# Editing a minibinder against a tautomerase family protein

The target, a tautomerase family protein from Pseudomonadota: MPLARISVPEHLSQEQVRALADAVHEGLVETCKVPADDRFQLISRFQPSAMILNPTFPDVMRTPDASIVEITFLGGRSDDQKRKLYGYVVEKAVAAGFVPDDIMITLTENSPIDWSLGCGRAYDGHSAQ

The starting minibinder, 72 residues long: MDDEGLTPEERRRRRVLRRVRRARRAIRRIARMAIRAKRNGDPGLAKTVRALRRYIREFRRFLRENARLLRQ

The two are predicted to dock like this:
Amino acid sequence: MPLARISVPEHLSQEQVRALADAVHEGLVETCKVPADDRFQLISRFQPSAMILNPTFPDVMRTPDASIVEITFLGGRSDDQKRKLYGYVVEKAVAAGFVPDDIMITLTENSPIDWSLGCGRAYDGHSAQ
Amino acid sequence: MDDEGLTPEERRRRRVLRRVRRARRAIRRIARMAIRAKRNGDPGLAKTVRALRRYIREFRRFLRENARLLRQ
């Protein structure tokens, strides 16, 4: 059950923001074995003064369009799956007009017990095929 | 001097050179994406080309700002 938080500058068009959100979900499906209908996303738009990002760390050239993608999902993905996720998302974002250095992705892995998806019940680790 | 015997300037020069190498590789990758998008009639072609041109502009700016370190 991935939960994605997508933080963008407020000046990005709705079309471009949606394209990034779609790229994130498609990337999880294509590279990380996420079921196609398992989509949980929060999109936040920030005024310029509310997003403070180092412009160059670590060997990048960020523009004012720089955006952050935070993903929490169940552990068990390999390093290779994660690398493919990053590559997939950036390629789709570039096709939507993003500069590649403007897409920052961070992952947090946890266990089924760390999720309650409703009714005060812990997730039991069984998922639909 | 850091623990590897590099001055602060030498460390900065090494970082600048890494960014140049990474930026050149990224430009080639995006250019190949644009070529494939043109061949396939991909509707994202125009945006991909715009992203490439913007990236090259930022790279040229980076080179100008670091010209002194790159002359060594």

The target's site includes a loop running from N54 to D65 and a partly helical stretch from V90 to D102, with E15 nearby. It mixes acidic, polar and nonpolar side chains. All structures and outcomes here are a model's predictions, plausible but unconfirmed by experiment.

Each mutant is made from the best design so far, called the reference, and compared with it. The first reference is the starting design, which the model cannot place reliably on the target.

## T48I

What happens when isoleucine replaces T48 in the binder's second helix? The ranking hardly moves. Neither version settles into a reliable pose, so there are no contacts to compare.

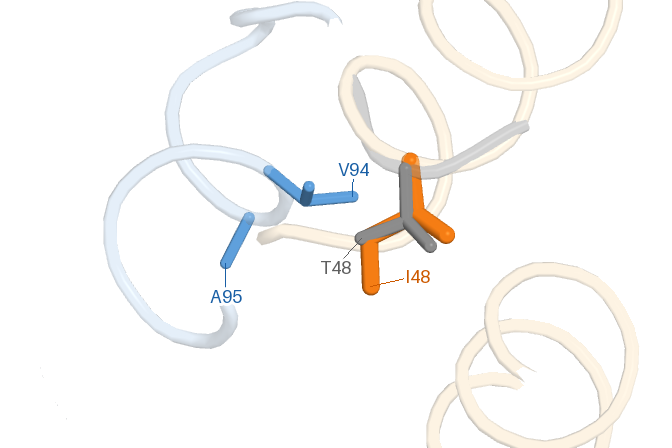
T48I near target V94 and A95, with the old side chain gray, the new one orange and target residues blue. Throughout, dashed lines are the polar contacts of just the one model drawn; the description keeps to bonds found in a majority of the models.

## M33R

How does M33R, in the first helix, fare? It ranks lower and is dropped. A nonpolar side chain becomes charged, but with both placements uncertain, contacts cannot explain the decline.

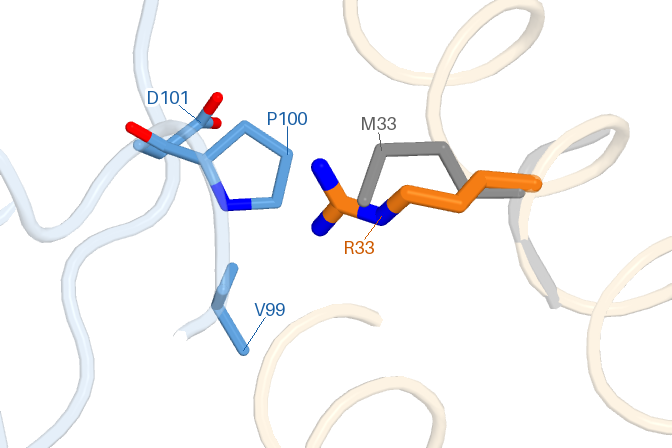
M33R near target V99, P100 and D101, with the old binder overlaid on the new pose.

## R15K

Does trading the binder's R15 for lysine matter? The calculation has no real preference, so arginine stays. The first helix keeps its charge, and the pose remains unresolved.

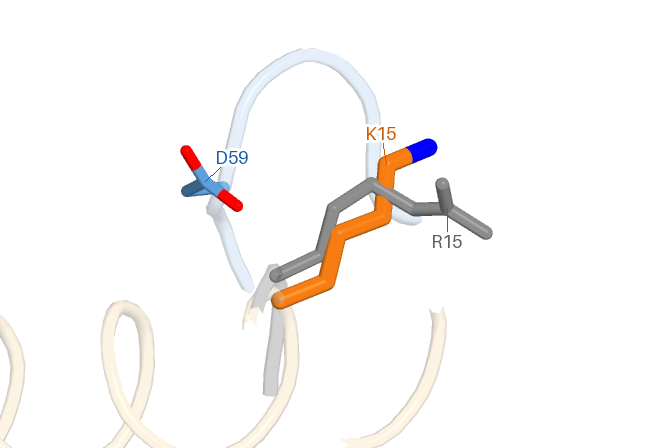
R15K beside target D59.

## R19I

What does R19I do in the first helix? It is predicted to strengthen binding and becomes the reference. The binder now has a defined pose, with I19 against target T56, D59 and M61. A compact nonpolar group probably suits the methionine better than a long charged one.

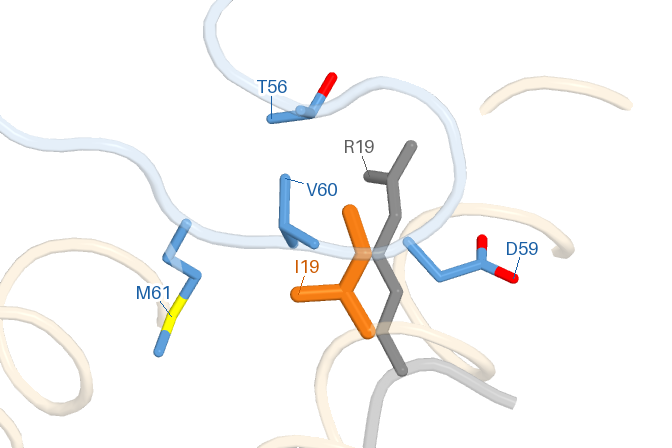
R19I with target T56, D59, V60 and M61.

## M33N

Can asparagine stand in for the binder's M33? This mutant is inferior by the score, so methionine remains. M33 rests against target E91 and V94, whereas the shorter, polar asparagine finds no lasting partner. Binder R54 also loses its hydrogen bond to target T63.

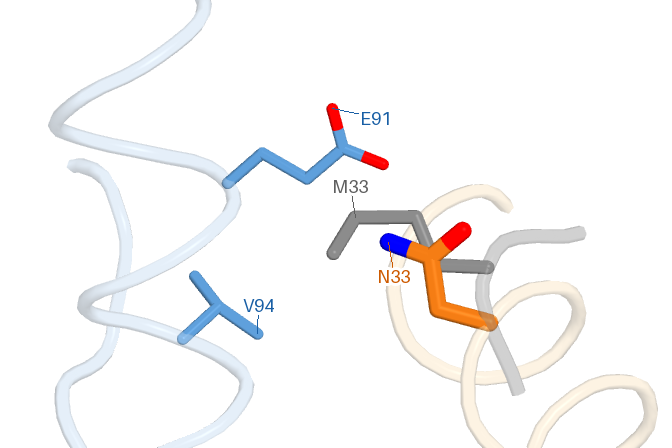
M33N beside target E91 and V94.

## R15E and R18L

What follows from pairing R15E with R18L in the first helix? The mutant ranks about level, and neither edit is kept. Position 15 gives up a hydrogen bond to target T56 and only grazes D59. L18 still leans on target D59 but lacks the arginine's salt bridge. These polar links appear dispensable.

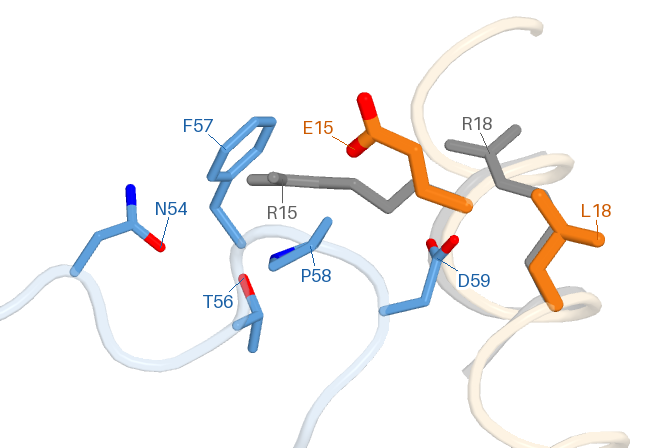
R15E and R18L along the target loop around T56 and D59.

## A23E

How is glutamate received in place of the first helix's A23? The calculation strongly disfavors it, and alanine stays. A23 sits against target M61, while the mutant has no dependable pose. A larger, charged group probably cannot fit this close nonpolar contact, especially near the target's acidic residues.

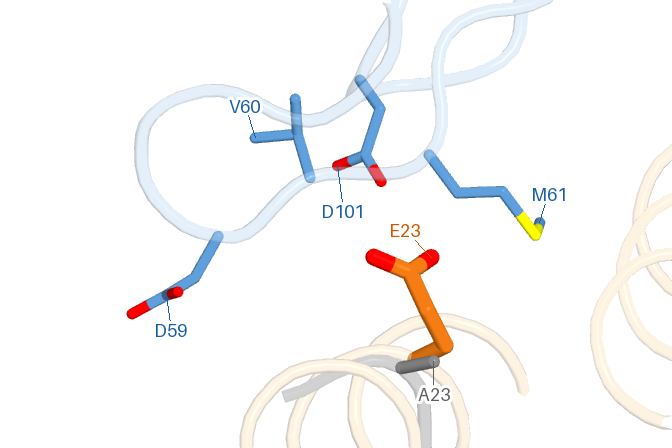
A23E near target D59, M61 and D101.

## R29W

What comes of putting tryptophan at the binder's position 29? R29W ranks far higher and becomes the reference. From the first helix, arginine only brushes target G87, but tryptophan lies against V90, E91, V94 and P100. Its broad ring plausibly covers a largely nonpolar patch that arginine leaves exposed.

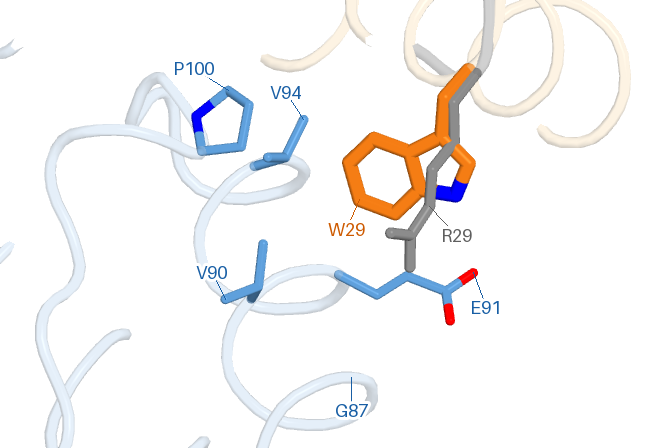
R29W with target G87, V90, E91, V94 and P100.

## I30S

And if the neighboring binder residue, I30, becomes serine? The edit is predicted to weaken binding greatly and is discarded. Isoleucine presses on target P100, which the small, polar serine scarcely reaches. Binder R54 also loses its packing against target V99, and binder Y55 against P100, suggesting that I30 helps seat both helices.

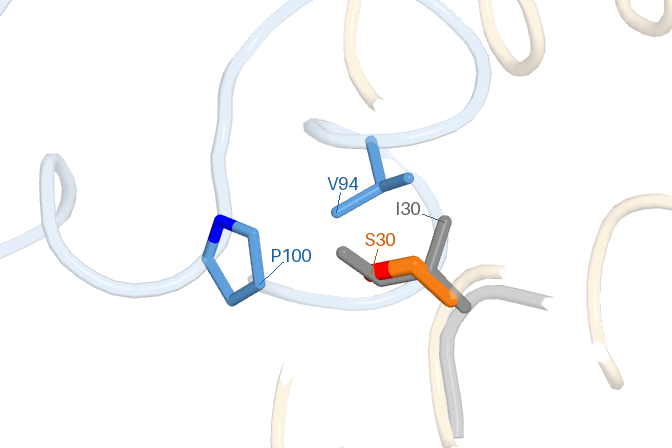
I30S beside target V94 and P100.

## K47R

Are lysine and arginine interchangeable at position 47 of the second helix? K47R ranks lower, so lysine is retained. Both form a salt bridge with target E15 and touch A96, leaving the difference unexplained by the contacts.

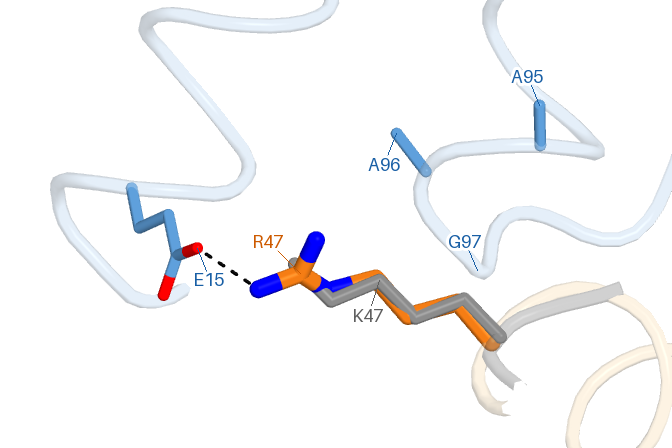
K47R with target E15, A95, A96 and G97.

## G44S and R54K

How do G44S and R54K work together in the second helix? The pair is favored by the calculation, and both enter the reference. Serine turns glycine's glancing contact with target A95 into closer packing. Lysine keeps the salt bridge to target D65 and the contacts with T63 and V99, but loses the hydrogen bond to T63 and the packing against D65. Serine's fuller contact may help, though neither edit can be credited alone.

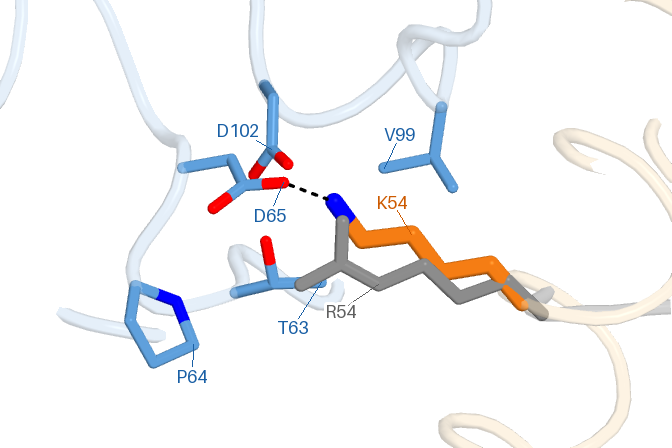
R54K with target T63, D65 and V99.

## E58L

What if leucine replaces E58 in the second helix? The score is essentially unchanged, and so the reference stands. Glutamate touches target T63, and leucine reaches M61 as well. An added nonpolar contact evidently does not guarantee a gain.

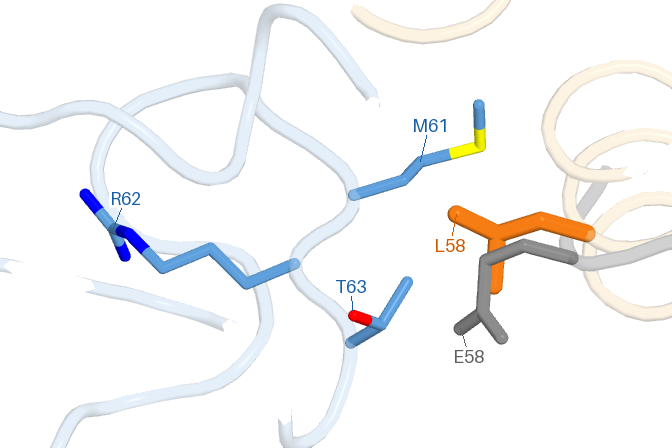
E58L beside target M61, R62 and T63.

## I19R

What does returning the binder's position 19 to arginine do? I19R is disfavored by the calculation, so isoleucine stays. Arginine still touches target T56 and D59 and adds a hydrogen bond to T56, but it misses M61. Binder R15 meanwhile loses its own hydrogen bond to T56. As with R19I, nonpolar contact with M61 seems to be what counts here.

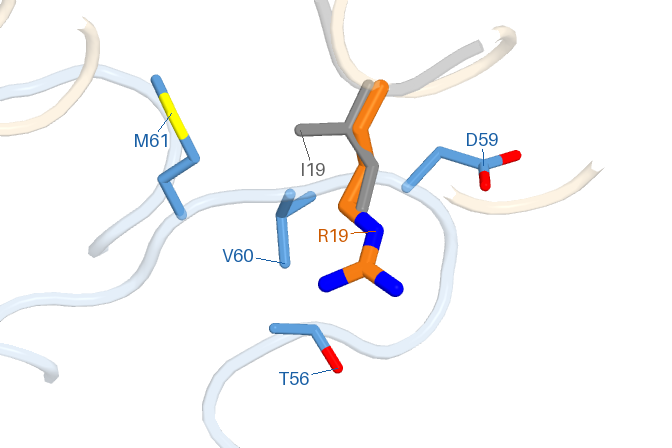
I19R with target T56, D59, V60 and M61.

## A51N

How does the second helix take to A51N? The mutant is far inferior by the score and is set aside. Alanine lies against target G97, and with asparagine the model can no longer place the binder with confidence. Glycine lets a helix approach closely, probably leaving little room for a polar amide.

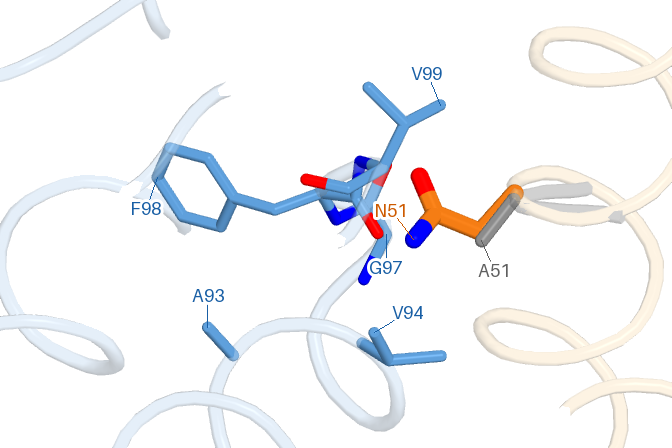
A51N overlaid on the earlier design's pose, near target V94, G97, F98 and V99.

## R22N

Does R22N, in the first helix, shift the ranking? Not appreciably, and arginine remains. Its salt bridge and packing with target D59 give way to a hydrogen bond with that residue's backbone, while binder M33 gains contact with target A95. These changes may roughly cancel.

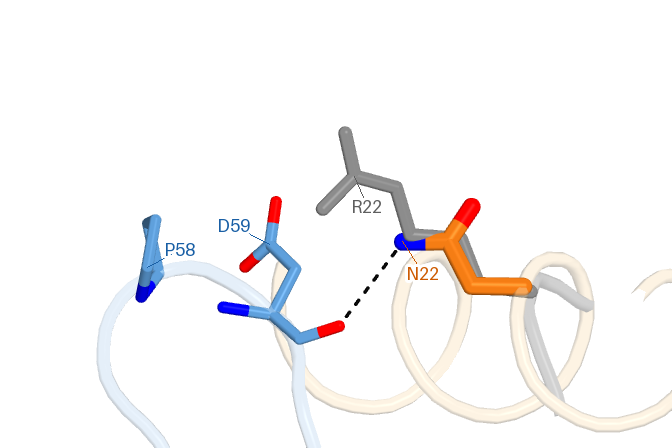
R22N beside target P58 and D59.

## I19R and W29F

What results from combining I19R with W29F in the first helix? The pair is predicted to weaken binding sharply, and neither is adopted. R19 gains a salt bridge to target D59 and hydrogen bonds to the backbone of T56 and P58, but again misses M61. F29 keeps only target E91, losing V90, V94 and P100. Elsewhere, binder M33 picks up target A95, and binder R15 loses its hydrogen bond to T56. The drop exceeds that of I19R alone, suggesting that the smaller ring cannot match tryptophan's coverage.

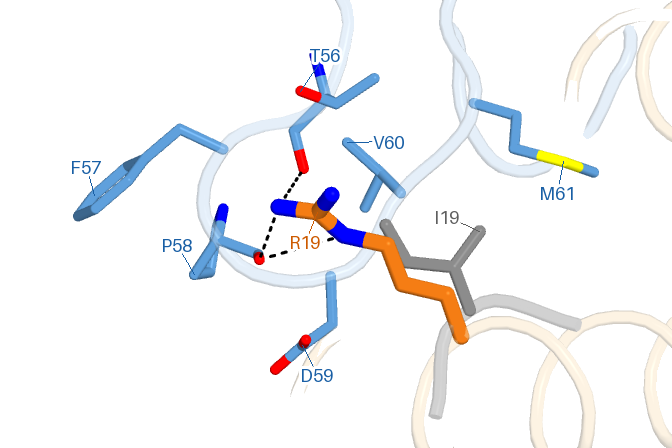
I19R along the target loop from T56 to M61.

## A51V and Y55I

How does the second helix fare with both A51V and Y55I? This mutant ranks far lower, leaving the reference in place. Valine extends alanine's contact with target G97 to V94, F98 and V99. Tyrosine lies across target M61, V99, P100 and D101 and hydrogen bonds to D101, whereas isoleucine merely skims M61 and V99. The lost ring is a likely cause, but crowding by valine could also contribute.

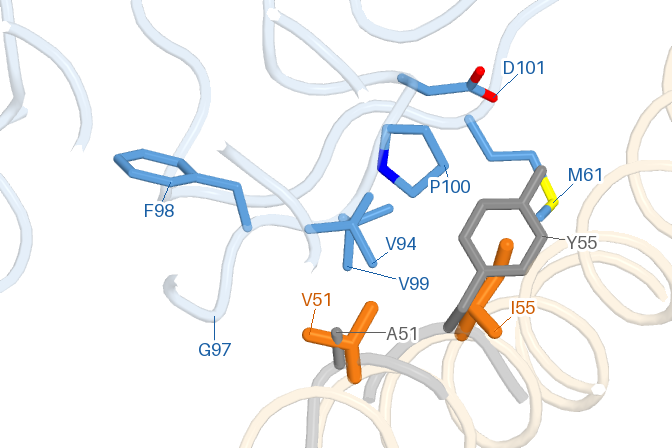
A51V and Y55I with target M61, V94 and G97 through D101.

## M33R and K54M

What about M33R in the first helix with K54M in the second? The calculation disfavors the combination, so it is not kept. R33 trades packing against target E91 and V94 for a salt bridge with E91. M54 retains target V99 but loses T63 and the salt bridge to D65. Binder R22 gains a salt bridge to target D101, while binder W29 and I30 lose contact with target P100 and V94, respectively. The new charge pairs apparently fail to offset the losses, though each edit's share is unknown.

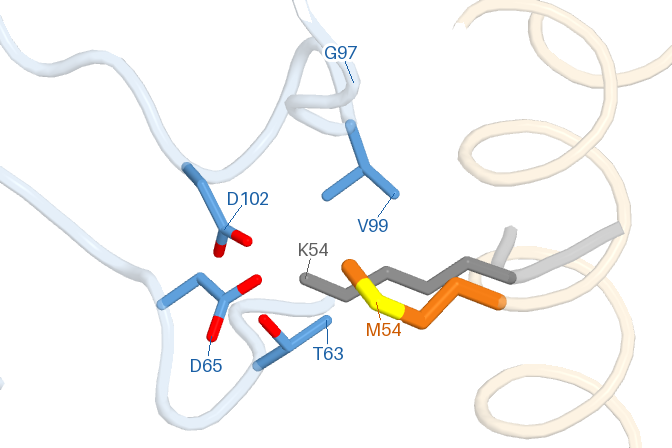
K54M with target T63, D65 and V99.

## The design with R19I, R29W, G44S and R54K

The best design overall carries these four edits, ranks far higher than the start and has a confidently modelled interface: MDDEGLTPEERRRRRVLRIVRRARRAIRWIARMAIRAKRNGDPSLAKTVRALRKYIREFRRFLRENARLLRQ

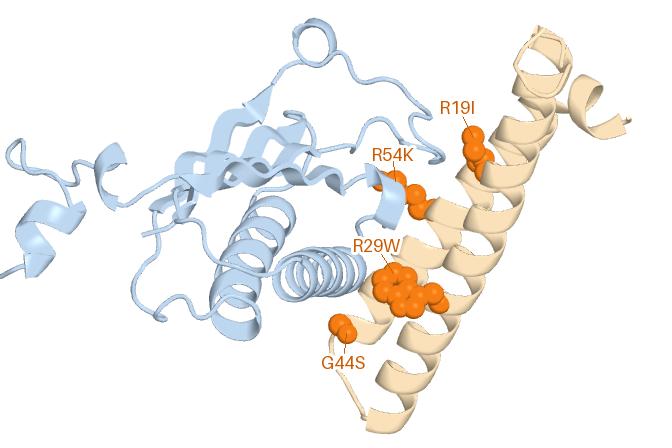
The whole complex, with the target pale blue, the binder pale orange and side chains that differ from the start as orange spheres.

So what does this target want from a binder? The predictions favor nonpolar coverage of two patches. One, around target V90, V94 and P100, takes tryptophan at binder position 29, supported by isoleucine at 30 and methionine at 33. The other centers on target M61, met by binder I19 and A23, along with the untested F59 and F62. Binder Y55 spans both patches, though its ring is only ever replaced alongside another edit.

Where the helices approach closely, at binder positions 23 and 51, the predictions favor alanine. Around this core they prefer lysine at 47, facing target E15, and the pairing of serine at 44 with lysine at 54, facing target A95 and D65. The binder's arginines at 15, 18 and 22, near target D59, appear replaceable, as does its E58.

The calculations argue against larger polar groups at the two alanines, against small or polar replacements for the nonpolar core, and against giving up that packing for an extra salt bridge or hydrogen bond.